# Substitutions in an antibody Fv directed at a Variovorax DUF1488 protein

The target is a DUF1488 domain-containing protein from an unclassified Variovorax, and the sequence may represent one domain of it.

Target sequence: MTSDAIYCFDRASVLFSIYPDGLTGRRVIAEISEDALRDLFGATGGGDSLVQACREHFGVIEQTALHHHRRDPTRPVALVTDDFSVSAVVSEA

Starting Fv: VH: QVQLQESGPGLVKPSETLSLTCTVSGGSIPNSKDLYTWIRQSPGKGLEWIGHILSTGRPHYNPSLKSRLTISIDTSKTQFSLKLSSVTAADTAIYYCVRGDRSSRERIWGQGTMVTVSS VL: DIQMTQSPSSLSASVGDRVTITCQASQDIFELLNWYQQKPGKAPKLLIYDATSRQTGVPSRFSGSGSGTDFTFTISSLQPEDIATYFCQHYVNDQSAFGGGTKVEIK

The two are predicted to dock like this:
């Protein structure tokens, strides 16, 4: 099974991978809160809906995660609603 | 201090329904961030996750048990429950209930209750 | 669904020895793996969460490593009180499963 995004009840988050050095480079695991997915990206249900919202909006989510990682590679990437600008979310649709 | 205690019959006949209740004391159930889990342990299968339920009533079940399994929660009685239908000897196990706080990652286990399926 | 293969099923070691236990997932579970200690007659106790993070109050001799499909639990210097059975567990999507366990004994 391809593991492009998974839901974790313990963390109330969807986990996904980013590749700061390209797809053949190192894998960095990032997460986005279920609240951000519901508030900004249209998730309406449980884990399947949350993962689907992450997949459908992956462009802006990945870009935001890469930005956070590059600013501070020593910190885990844990995205919440406030990490997204209204302009970026609207343009991604 | 929050404590959990499993209760129910220790002996269940084959083909009948196993019914257990977990009572939560020293706290309340209405916190939507809490996760309530059933786990069992048998000599033949070790630890097995049965399923869980959020305080809002949404359950998720182990696929191997899903057709026989109901987990429910009663916030007014501070209890959550397990019903497993059509039991066989393979369902003989110690059954644990567990409360998890999704925010703090804290886990609180009951002491476990032995259920034997036998004629 | 996701199978967890834990090895070895049992081991004996001397006090002070380094002990290593492994779990392999049948598919990518990212870092979503916990390690538990269970002493006889007791419920399991969470030691390591998210593959590498020690729970509050867990001695530093316990550690975990790995991501993806291959995970390792290490006791750096075995103590007499560490006699127990150890289990890994994944939490992926709306499911969970445990490894078969490793019984650790003193020689």
């Amino acid at each position: 099974m391809t593991s492009d995004a998974i839901y974790c009840f313990d963390r109330a988050s969807v986990l996904f991978s980013i590749y700061p050095d390209g797809l053949t480079g190192r894998r960095v695991i990032a997460e986005i809160s279920e609240d951000a997915l519901r508030d900004l990206f249209g998730a309406t249900g449980g884990g399947d809906s949350l993962v689907q919202a992450c997949r459908e909006h992956f462009g802006v989510i990945e870009q935001t995660a890469l930005h956070h990682h590059r600013r501070d590679p020593t910190r885990p990437v844990a995205l919440v609603t406030d990490d997204f600008s209204v302009s970026a979310v609207v343009s991604e649709a | 201090q929050v404590q959990l205690q499993e209760s129910g019959p220790g002996l269940v006949k084959p083909s009948e329904t196993l019914s257990l209740t977990c009572t939560v004391s020293g706290g309340s159930i209405p916190n939507s961030k809490d996760l309530y889990t059933w786990i069992r342990q048998s000599p033949g299968k070790g630890l097995e996750w049965i399923g869980h339920i959020l305080s809002t009533g949404r359950p998720h079940y182990n696929p191997s048990l899903k057709s026989r399994l109901t987990i429910s929660i009663d916030t007014s009685k501070t209890q959550f429950s397990l019903k497993l239908s059509s039991v066989t000897a393979a369902d003989t196990a110690i059954y644990y209930c567990v409360r998890g706080d999704r925010s703090s990652r804290e886990r609180i286990w009951g002491q476990g209750t032995m259920v034997t399926v036998s004629s | 669904d996701i199978q967890m293969t834990q090895s070895p099923s049992s081991l004996s070691a001397s006090v002070g020895d380094r002990v290593t236990i492994t779990c392999q997932a049948s598919q990518d579970i990212f870092e979503l793996l916990n390690w538990y200690q269970q002493k006889p007659g007791k419920a399991p106790k969470l030691l390591i969460y998210d593959a590498t993070s020690r729970q509050t109050g867990v001695p530093s001799r316990f550690s975990g490593s790995g991501s993806g499909t291959d995970f390792t639990f290490t006791i750096s210097s075995l103590q007499p009180e560490d006699i127990a059975t150890y289990f890994c567990q994944h939490y992926v999507n709306d499911q969970s499963a445990f490894g078969g366990g490793t019984k650790v004994e003193i020689k």

Numbering is sequential along each chain. The target site comprises Thr2 through Ala12, Leu15 through Ser17, Arg27, Ile29, Glu31, Glu34, Asp35 and Pro76, mixing hydrophobic and charged side chains across strands, helices and loops. All structures and binding effects described here are computational predictions, not measurements. Each design derives from the best sequence so far, called the parent sequence.

## Heavy-chain R102D and light-chain D94I

Heavy-chain Arg102, in CDR-H3, hydrogen-bonds to the target's Phe9 backbone, contacts its Ala12 and pairs with its Glu34. Light-chain Asp94, in CDR-L3, grazes target Tyr7, Phe9 and Gly47. In the prediction, R102D with D94I appears highly detrimental to binding. No reliable pose emerges, but placing an acid near target Glu34 plausibly turns attraction into repulsion.

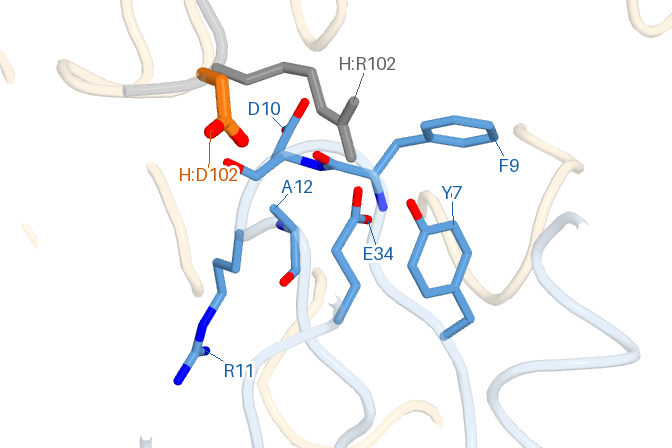
Heavy-chain R102D is overlaid on the parent pose, with the old side chain gray, the new one orange and target residues, including Phe9, Ala12 and Glu34, blue. In every panel, a dashed line is a polar contact in that particular model; the text goes by what most predictions agree on, which may be fewer bonds.

## Heavy-chain S104D and light-chain N93E

Heavy-chain Ser104 has no stable target contact, while light-chain Asn93 hydrogen-bonds to the target's Tyr7 backbone. After S104D and N93E, the binder is predicted to show a large gain in affinity, and both are carried forward. Light-chain Glu93 makes main-chain hydrogen bonds with target Tyr7 and Phe9, which may anchor CDR-L3 more firmly. Light-chain Glu31 and Leu32 also gain packing against target Ile29 and Arg11, respectively. Heavy-chain Asp104 remains unengaged but could contribute indirectly.

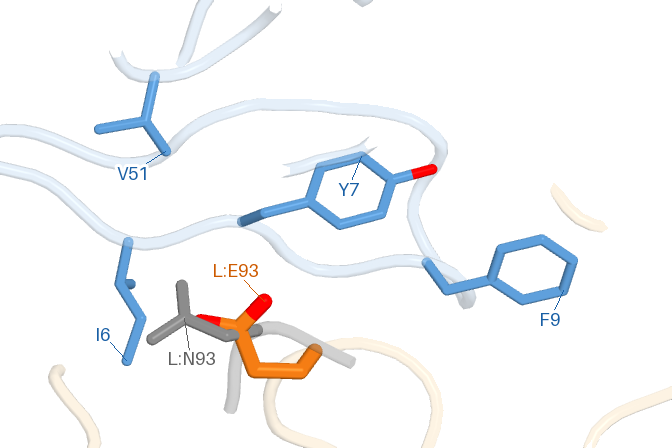
Light-chain N93E is shown with target Ile6, Tyr7 and Phe9.

## Heavy-chain S103G and light-chain E31D

Heavy-chain Ser103 lacks a persistent contact, and light-chain Glu31, in CDR-L1, forms a salt bridge with target Arg11 and rests against target Ile29. When S103G and E31D are introduced, predicted binding is improved, giving a new parent sequence. Light-chain Asp31 keeps both interactions, and heavy-chain Gly103 gains a main-chain hydrogen bond with target Asp10. Glycine's flexibility may permit this approach, although neither substitution is tested alone.

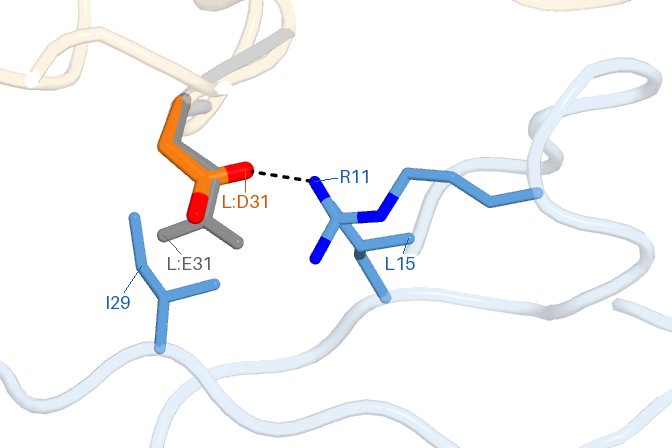
Light-chain E31D is shown with target Arg11, Leu15 and Ile29.

## Heavy-chain L54M and R102M, and light-chain L32Q

Heavy-chain Leu54, in CDR-H2, lies against target Phe9, and heavy-chain Arg102 engages target Tyr7, Phe9, Ala12 and Glu34. Light-chain Leu32 contacts target Cys8, Arg11 and Leu15. With L54M, R102M and L32Q, modelled binding drops sharply. Heavy-chain Met54 disengages, heavy-chain Met102 contacts only target Asp10, and light-chain Gln32 loses target Arg11. Methionine cannot reproduce arginine's polar interactions, which probably explains part of the loss.

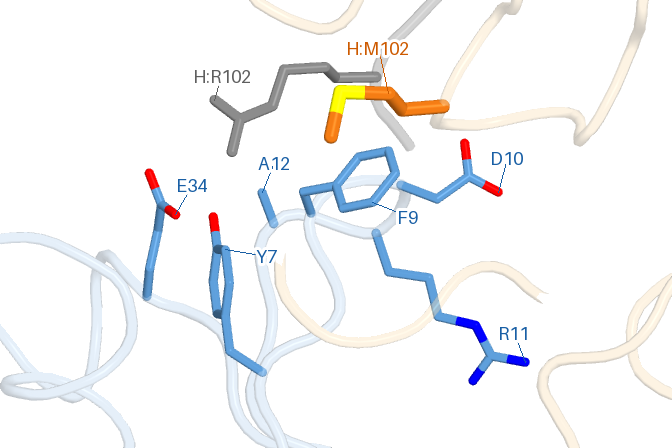
Heavy-chain R102M is shown with target Tyr7, Phe9, Asp10 and Glu34.

## Heavy-chain L54W and D101G, and light-chain D28N

Heavy-chain Leu54 contacts target Phe9, and heavy-chain Asp101 brushes target Asp10. Light-chain Asp28 contacts target Thr2 and Ser3 and pairs with target Arg27. Predicted affinity after L54W, D101G and D28N stands far below that of the parent sequence. The pose is uncertain, so crowding by tryptophan and loss of the salt bridge are only possible causes.

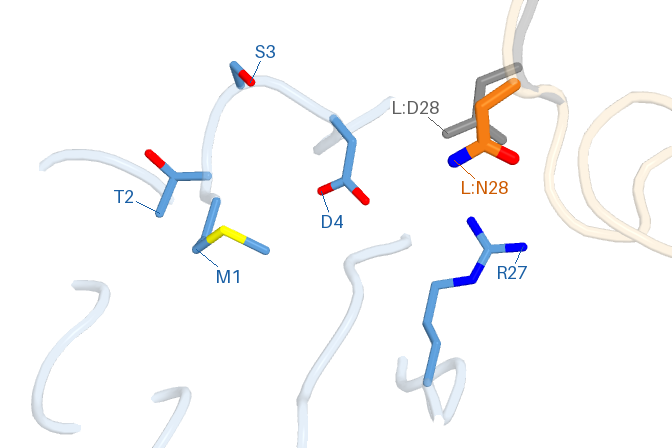
Light-chain D28N is shown with target Thr2, Ser3 and Arg27.

## Heavy-chain D101Y, and light-chain L32D and Y91M

Heavy-chain Asp101 lightly touches target Asp10. Light-chain Leu32 contacts target Cys8, Arg11 and Leu15, and light-chain Tyr91 contacts target Cys8, Asp10 and Arg11. The D101Y, L32D and Y91M variant is predicted to bind better and becomes the parent sequence. Light-chain Asp32 keeps target Cys8 and adds a salt bridge with target Arg11, a likely contributor. Light-chain Met91 rests against target Asp10, while heavy-chain Tyr101 remains peripheral.

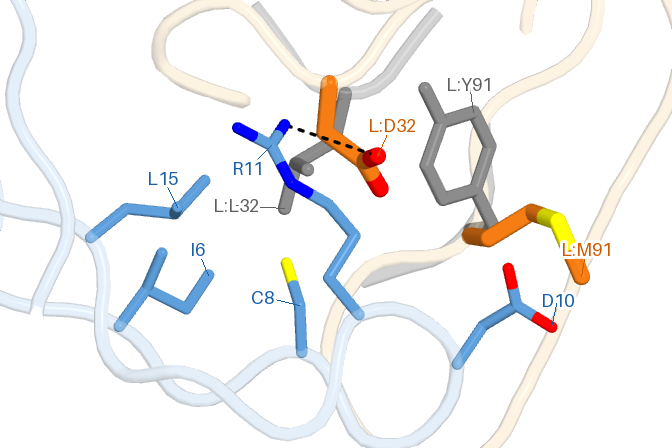
Light-chain L32D and Y91M are shown with target Cys8, Asp10 and Arg11.

## Heavy-chain R105E and light-chain I29Y

Heavy-chain Arg105 sits near the like charge of target Arg11, and light-chain Ile29 grazes target Leu15. In the model, R105E with I29Y appears strongly detrimental to binding. Heavy-chain Glu105 finds no stable partner, light-chain Tyr29 stays marginal, and light-chain Asp32 now lies near acidic target Asp10. These contacts poorly explain so large a loss.

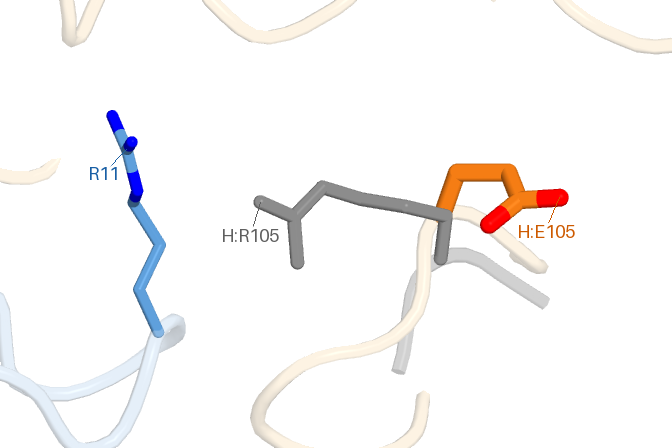
Heavy-chain R105E is shown with target Arg11.

## Heavy-chain L54I and R105S, and light-chain I29Q

Heavy-chain Leu54 contacts target Phe9, heavy-chain Arg105 neighbors target Arg11, and light-chain Ile29 skims target Leu15. After L54I, R105S and I29Q, the binder is expected to show a large loss in affinity. Heavy-chain Ser105 hydrogen-bonds to target Arg11, but the pose shifts. Heavy-chain Ile54 leaves target Phe9, and heavy-chain Arg102 loses target Tyr7 and Phe9, which probably outweighs the new bond.

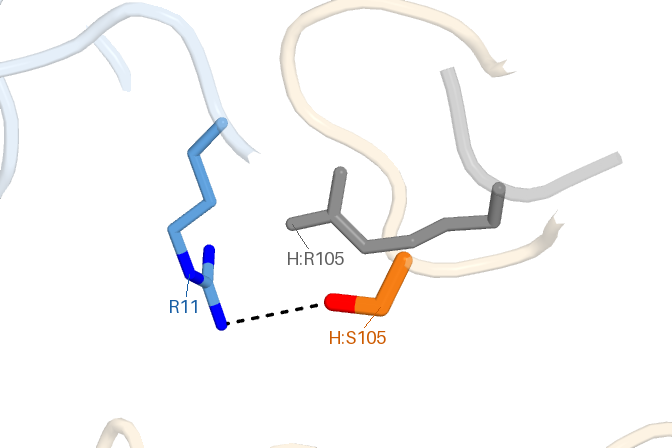
Heavy-chain R105S is shown with target Arg11.

## Heavy-chain R102K and light-chain D94S

Heavy-chain Arg102 hydrogen-bonds to target Tyr7 and Phe9 and pairs with target Glu34, while light-chain Asp94 now lies against target Phe9. When R102K and D94S are introduced, predicted binding is weakened. Heavy-chain Lys102 retains the salt bridge but loses the hydrogen bonds and approaches target Arg38. Light-chain Asp32 also loses its bridge to target Arg11. Charge alone seems unable to replace arginine's branched hydrogen-bonding group, though D94S may share responsibility.

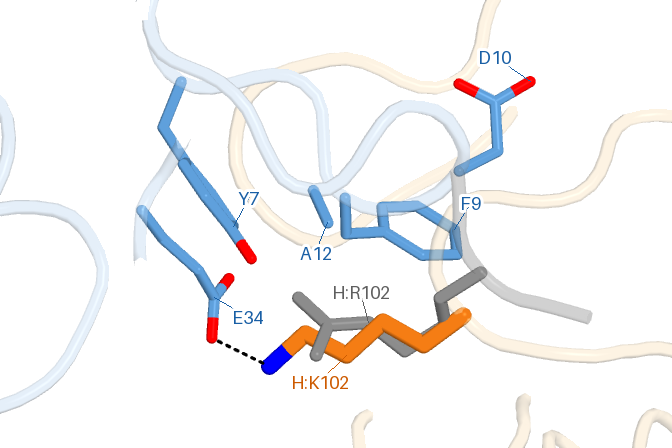
Heavy-chain R102K is shown with target Tyr7, Phe9 and Glu34.

## Heavy-chain Y101R and light-chain F30M

Heavy-chain Tyr101 scarcely reaches target Asp10, whereas light-chain Phe30 covers target Ser3 through Ile6, Leu15, Phe16, Arg27 and Ile29. With Y101R and F30M, modelled binding holds steady, and the parent sequence is retained. Heavy-chain Arg101 stays peripheral, and light-chain Met30 covers the same patch except target Asp4 and Arg27. A large hydrophobic side chain seems sufficient there.

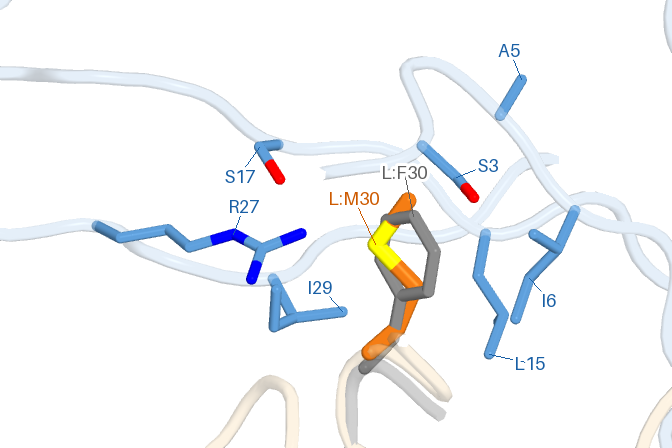
Light-chain F30M is shown with target Ile6, Leu15, Arg27 and Ile29.

## Heavy-chain L35E and R105Q, and light-chain I29P

Heavy-chain Leu35, in CDR-H1, grazes target Phe9 and Asp10. Heavy-chain Arg105 lies near target Arg11, and light-chain Ile29 brushes target Leu15. Computed affinity after L35E, R105Q and I29P stands far below that of the parent sequence. Heavy-chain Glu35 brings negative charge beside target Asp10, and light-chain Asp31 loses its bridge to target Arg11. Repulsion and distortion of CDR-L1 by proline could both contribute.

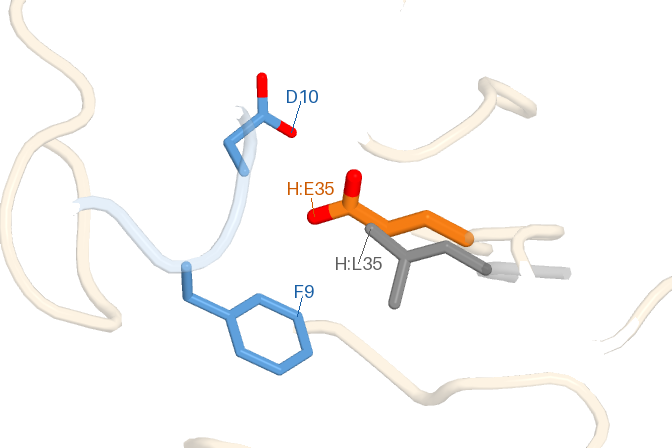
Heavy-chain L35E is shown with target Phe9 and Asp10.

## Heavy-chain L54Y and R107E

Heavy-chain Leu54 contacts target Phe9, and heavy-chain Arg107 forms a salt bridge with target Asp10. The L54Y and R107E variant is predicted to bind much worse. No dependable pose results, but charge reversal would be expected to repel target Asp10, and tyrosine may be too bulky beside target Phe9.

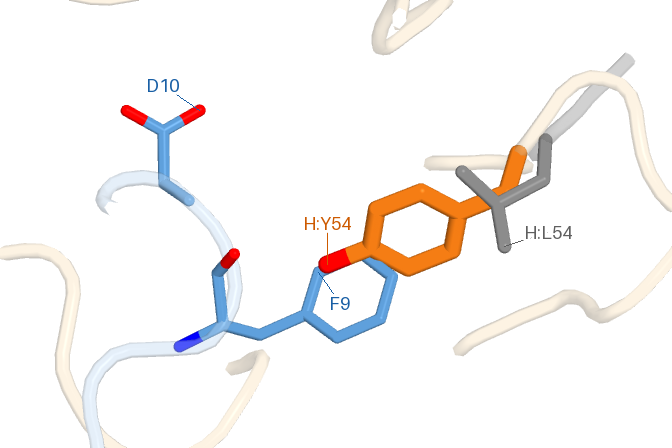
Heavy-chain L54Y is overlaid on the parent pose with target Phe9 and Asp10.

## Heavy-chain S55P, H60N and R102K

Heavy-chain Ser55 has no lasting contact, heavy-chain His60 lies against target Phe9, and heavy-chain Arg102 engages target Tyr7, Phe9, Ala12 and Glu34. Together, S55P, H60N and R102K appear highly detrimental to predicted binding. The complex cannot be placed reliably. Altered CDR-H2 packing around target Phe9 may compound the loss of arginine.

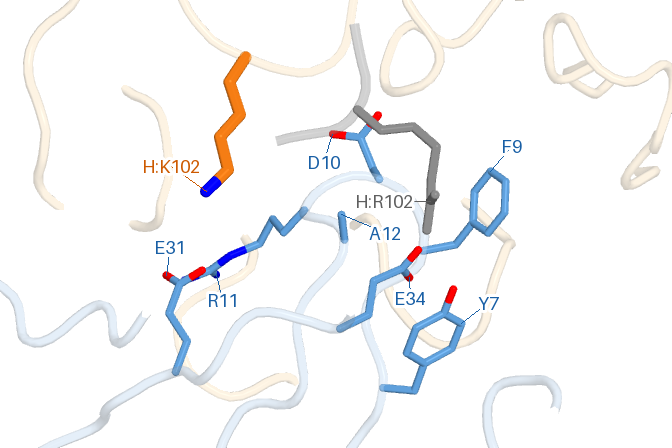
Heavy-chain R102K is overlaid on the parent pose with target Tyr7, Phe9 and Glu34.

## Heavy-chain H52W and light-chain D31N

Heavy-chain His52 contacts target Phe9, while light-chain Asp31 pairs with target Arg11 and touches target Ile29. After H52W and D31N, predicted affinity is roughly at parity with the parent sequence, and neither is kept. Heavy-chain Trp52 preserves the packing, and light-chain Asn31 hydrogen-bonds to target Arg11. Neighboring light-chain acids may make this particular charge dispensable.

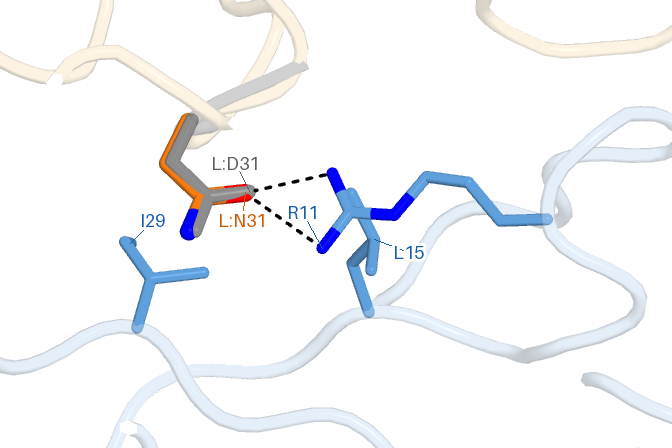
Light-chain D31N is shown with target Arg11, Leu15 and Ile29.

## Light-chain D31W and E93D

Light-chain Asp31 bridges to target Arg11, and light-chain Glu93 contacts target Ile6 and the backbone of target Tyr7 and Phe9. When D31W and E93D are introduced, modelled binding is weakened. Light-chain Trp31 lies against target Arg11, Leu15 and Ile29, but the salt bridges from light-chain positions 31 and 32 disappear. Light-chain Asp93 keeps its backbone bonds and loses target Ile6. The added packing apparently fails to offset these losses.

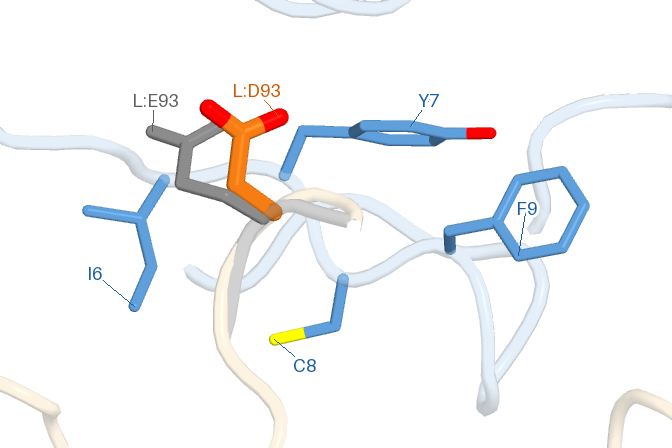
Light-chain E93D is shown with target Ile6, Tyr7 and Phe9.

## Heavy-chain L54F and light-chain D32V

Heavy-chain Leu54 rests against target Phe9, and light-chain Asp32 contacts target Cys8 and pairs with target Arg11. With L54F and D32V, predicted binding drops. Light-chain Val32 retains only target Cys8, and heavy-chain Phe54 merely grazes target Phe9, which also loses packing from heavy-chain His60 and Arg102. Either the missing salt bridge or the looser pocket could be responsible.

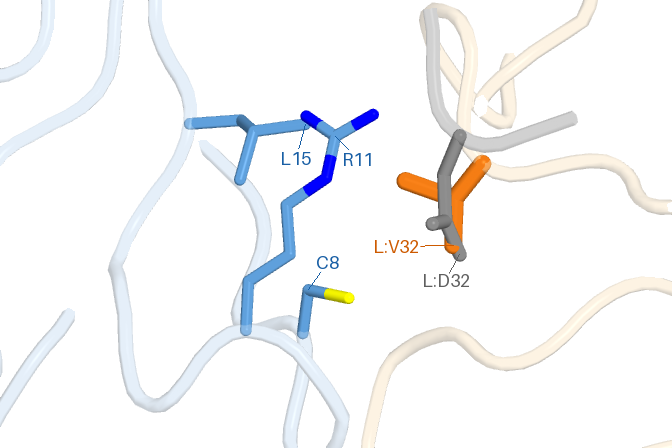
Light-chain D32V is shown with target Cys8, Arg11 and Leu15.

## Light-chain D32Y and M91L

Light-chain Asp32 engages target Cys8 and Arg11, and light-chain Met91 contacts target Asp10. Predicted affinity after D32Y and M91L stands far below that of the parent sequence. Light-chain Tyr32 packs broadly and hydrogen-bonds to the backbone of target Asp10 and Arg11, while light-chain Leu91 keeps target Asp10. The lost salt bridge may matter, but the contacts do not fully explain the size of the decline.

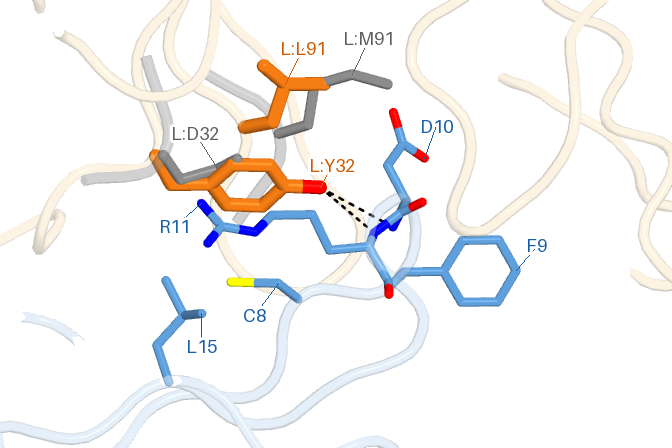
Light-chain D32Y and M91L are shown with target Cys8, Asp10, Arg11 and Leu15.

## Heavy-chain R107K and light-chain R54L

Heavy-chain Arg107 pairs with target Asp10, whereas light-chain Arg54, in CDR-L2, has no consistent contact. The R107K and R54L variant is predicted to bind about as well as the parent sequence, which is retained. Heavy-chain Lys107 preserves the salt bridge, suggesting that either basic residue serves. Light-chain Leu54 stays unengaged, and heavy-chain Arg105 gains a bridge to target Glu31.

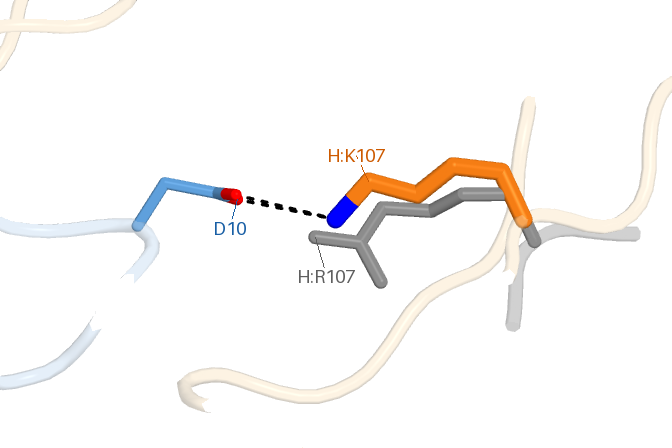
Heavy-chain R107K is shown with target Asp10.

## Final design and interface preferences

The best design carries heavy-chain D101Y, S103G and S104D with light-chain E31D, L32D, Y91M and N93E. It has a confidently modelled interface and is predicted to bind far better than the starting Fv.

Final Fv: VH: QVQLQESGPGLVKPSETLSLTCTVSGGSIPNSKDLYTWIRQSPGKGLEWIGHILSTGRPHYNPSLKSRLTISIDTSKTQFSLKLSSVTAADTAIYYCVRGYRGDRERIWGQGTMVTVSS VL: DIQMTQSPSSLSASVGDRVTITCQASQDIFDDLNWYQQKPGKAPKLLIYDATSRQTGVPSRFSGSGSGTDFTFTISSLQPEDIATYFCQHMVEDQSAFGGGTKVEIK

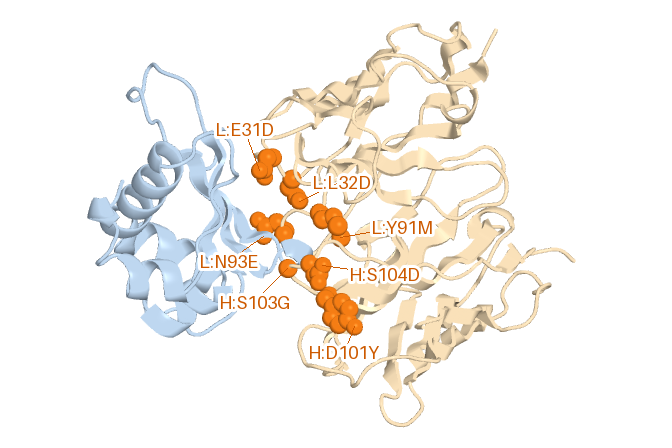
The whole final complex shows the target in pale blue, the binder in pale orange and side chains that differ from the start as orange spheres.

Because substitutions always occur in groups, preferences at single positions are inferences. The predictions favor hydrogen bonds to the target backbone at Tyr7, Phe9 and Asp10, supplied by light-chain Glu93 and heavy-chain Arg102 and Gly103. They also favor matched charges: arginine at heavy-chain 102 for target Glu34, arginine or lysine at heavy-chain 107 for target Asp10, and light-chain Asp28 for target Arg27. Light-chain Asp31, Asp32 and Asp50 surround target Arg11, with asparagine tolerated at position 31.

For packing, the predictions favor phenylalanine or methionine at light-chain 30, over target Ile6, Leu15 and Ile29. Around target Phe9 they favor heavy-chain Leu54 and His60, with histidine or tryptophan at heavy-chain 52.

The predictions disfavor every design that replaces heavy-chain Leu54, heavy-chain Arg102 or light-chain Asp32, and those with an acid at heavy-chain 35 or 107, near target Asp10. Heavy-chain Arg105 and light-chain Ile29 are also best preserved: their contacts look unhelpful or minor, yet each joint replacement accompanies a large predicted loss.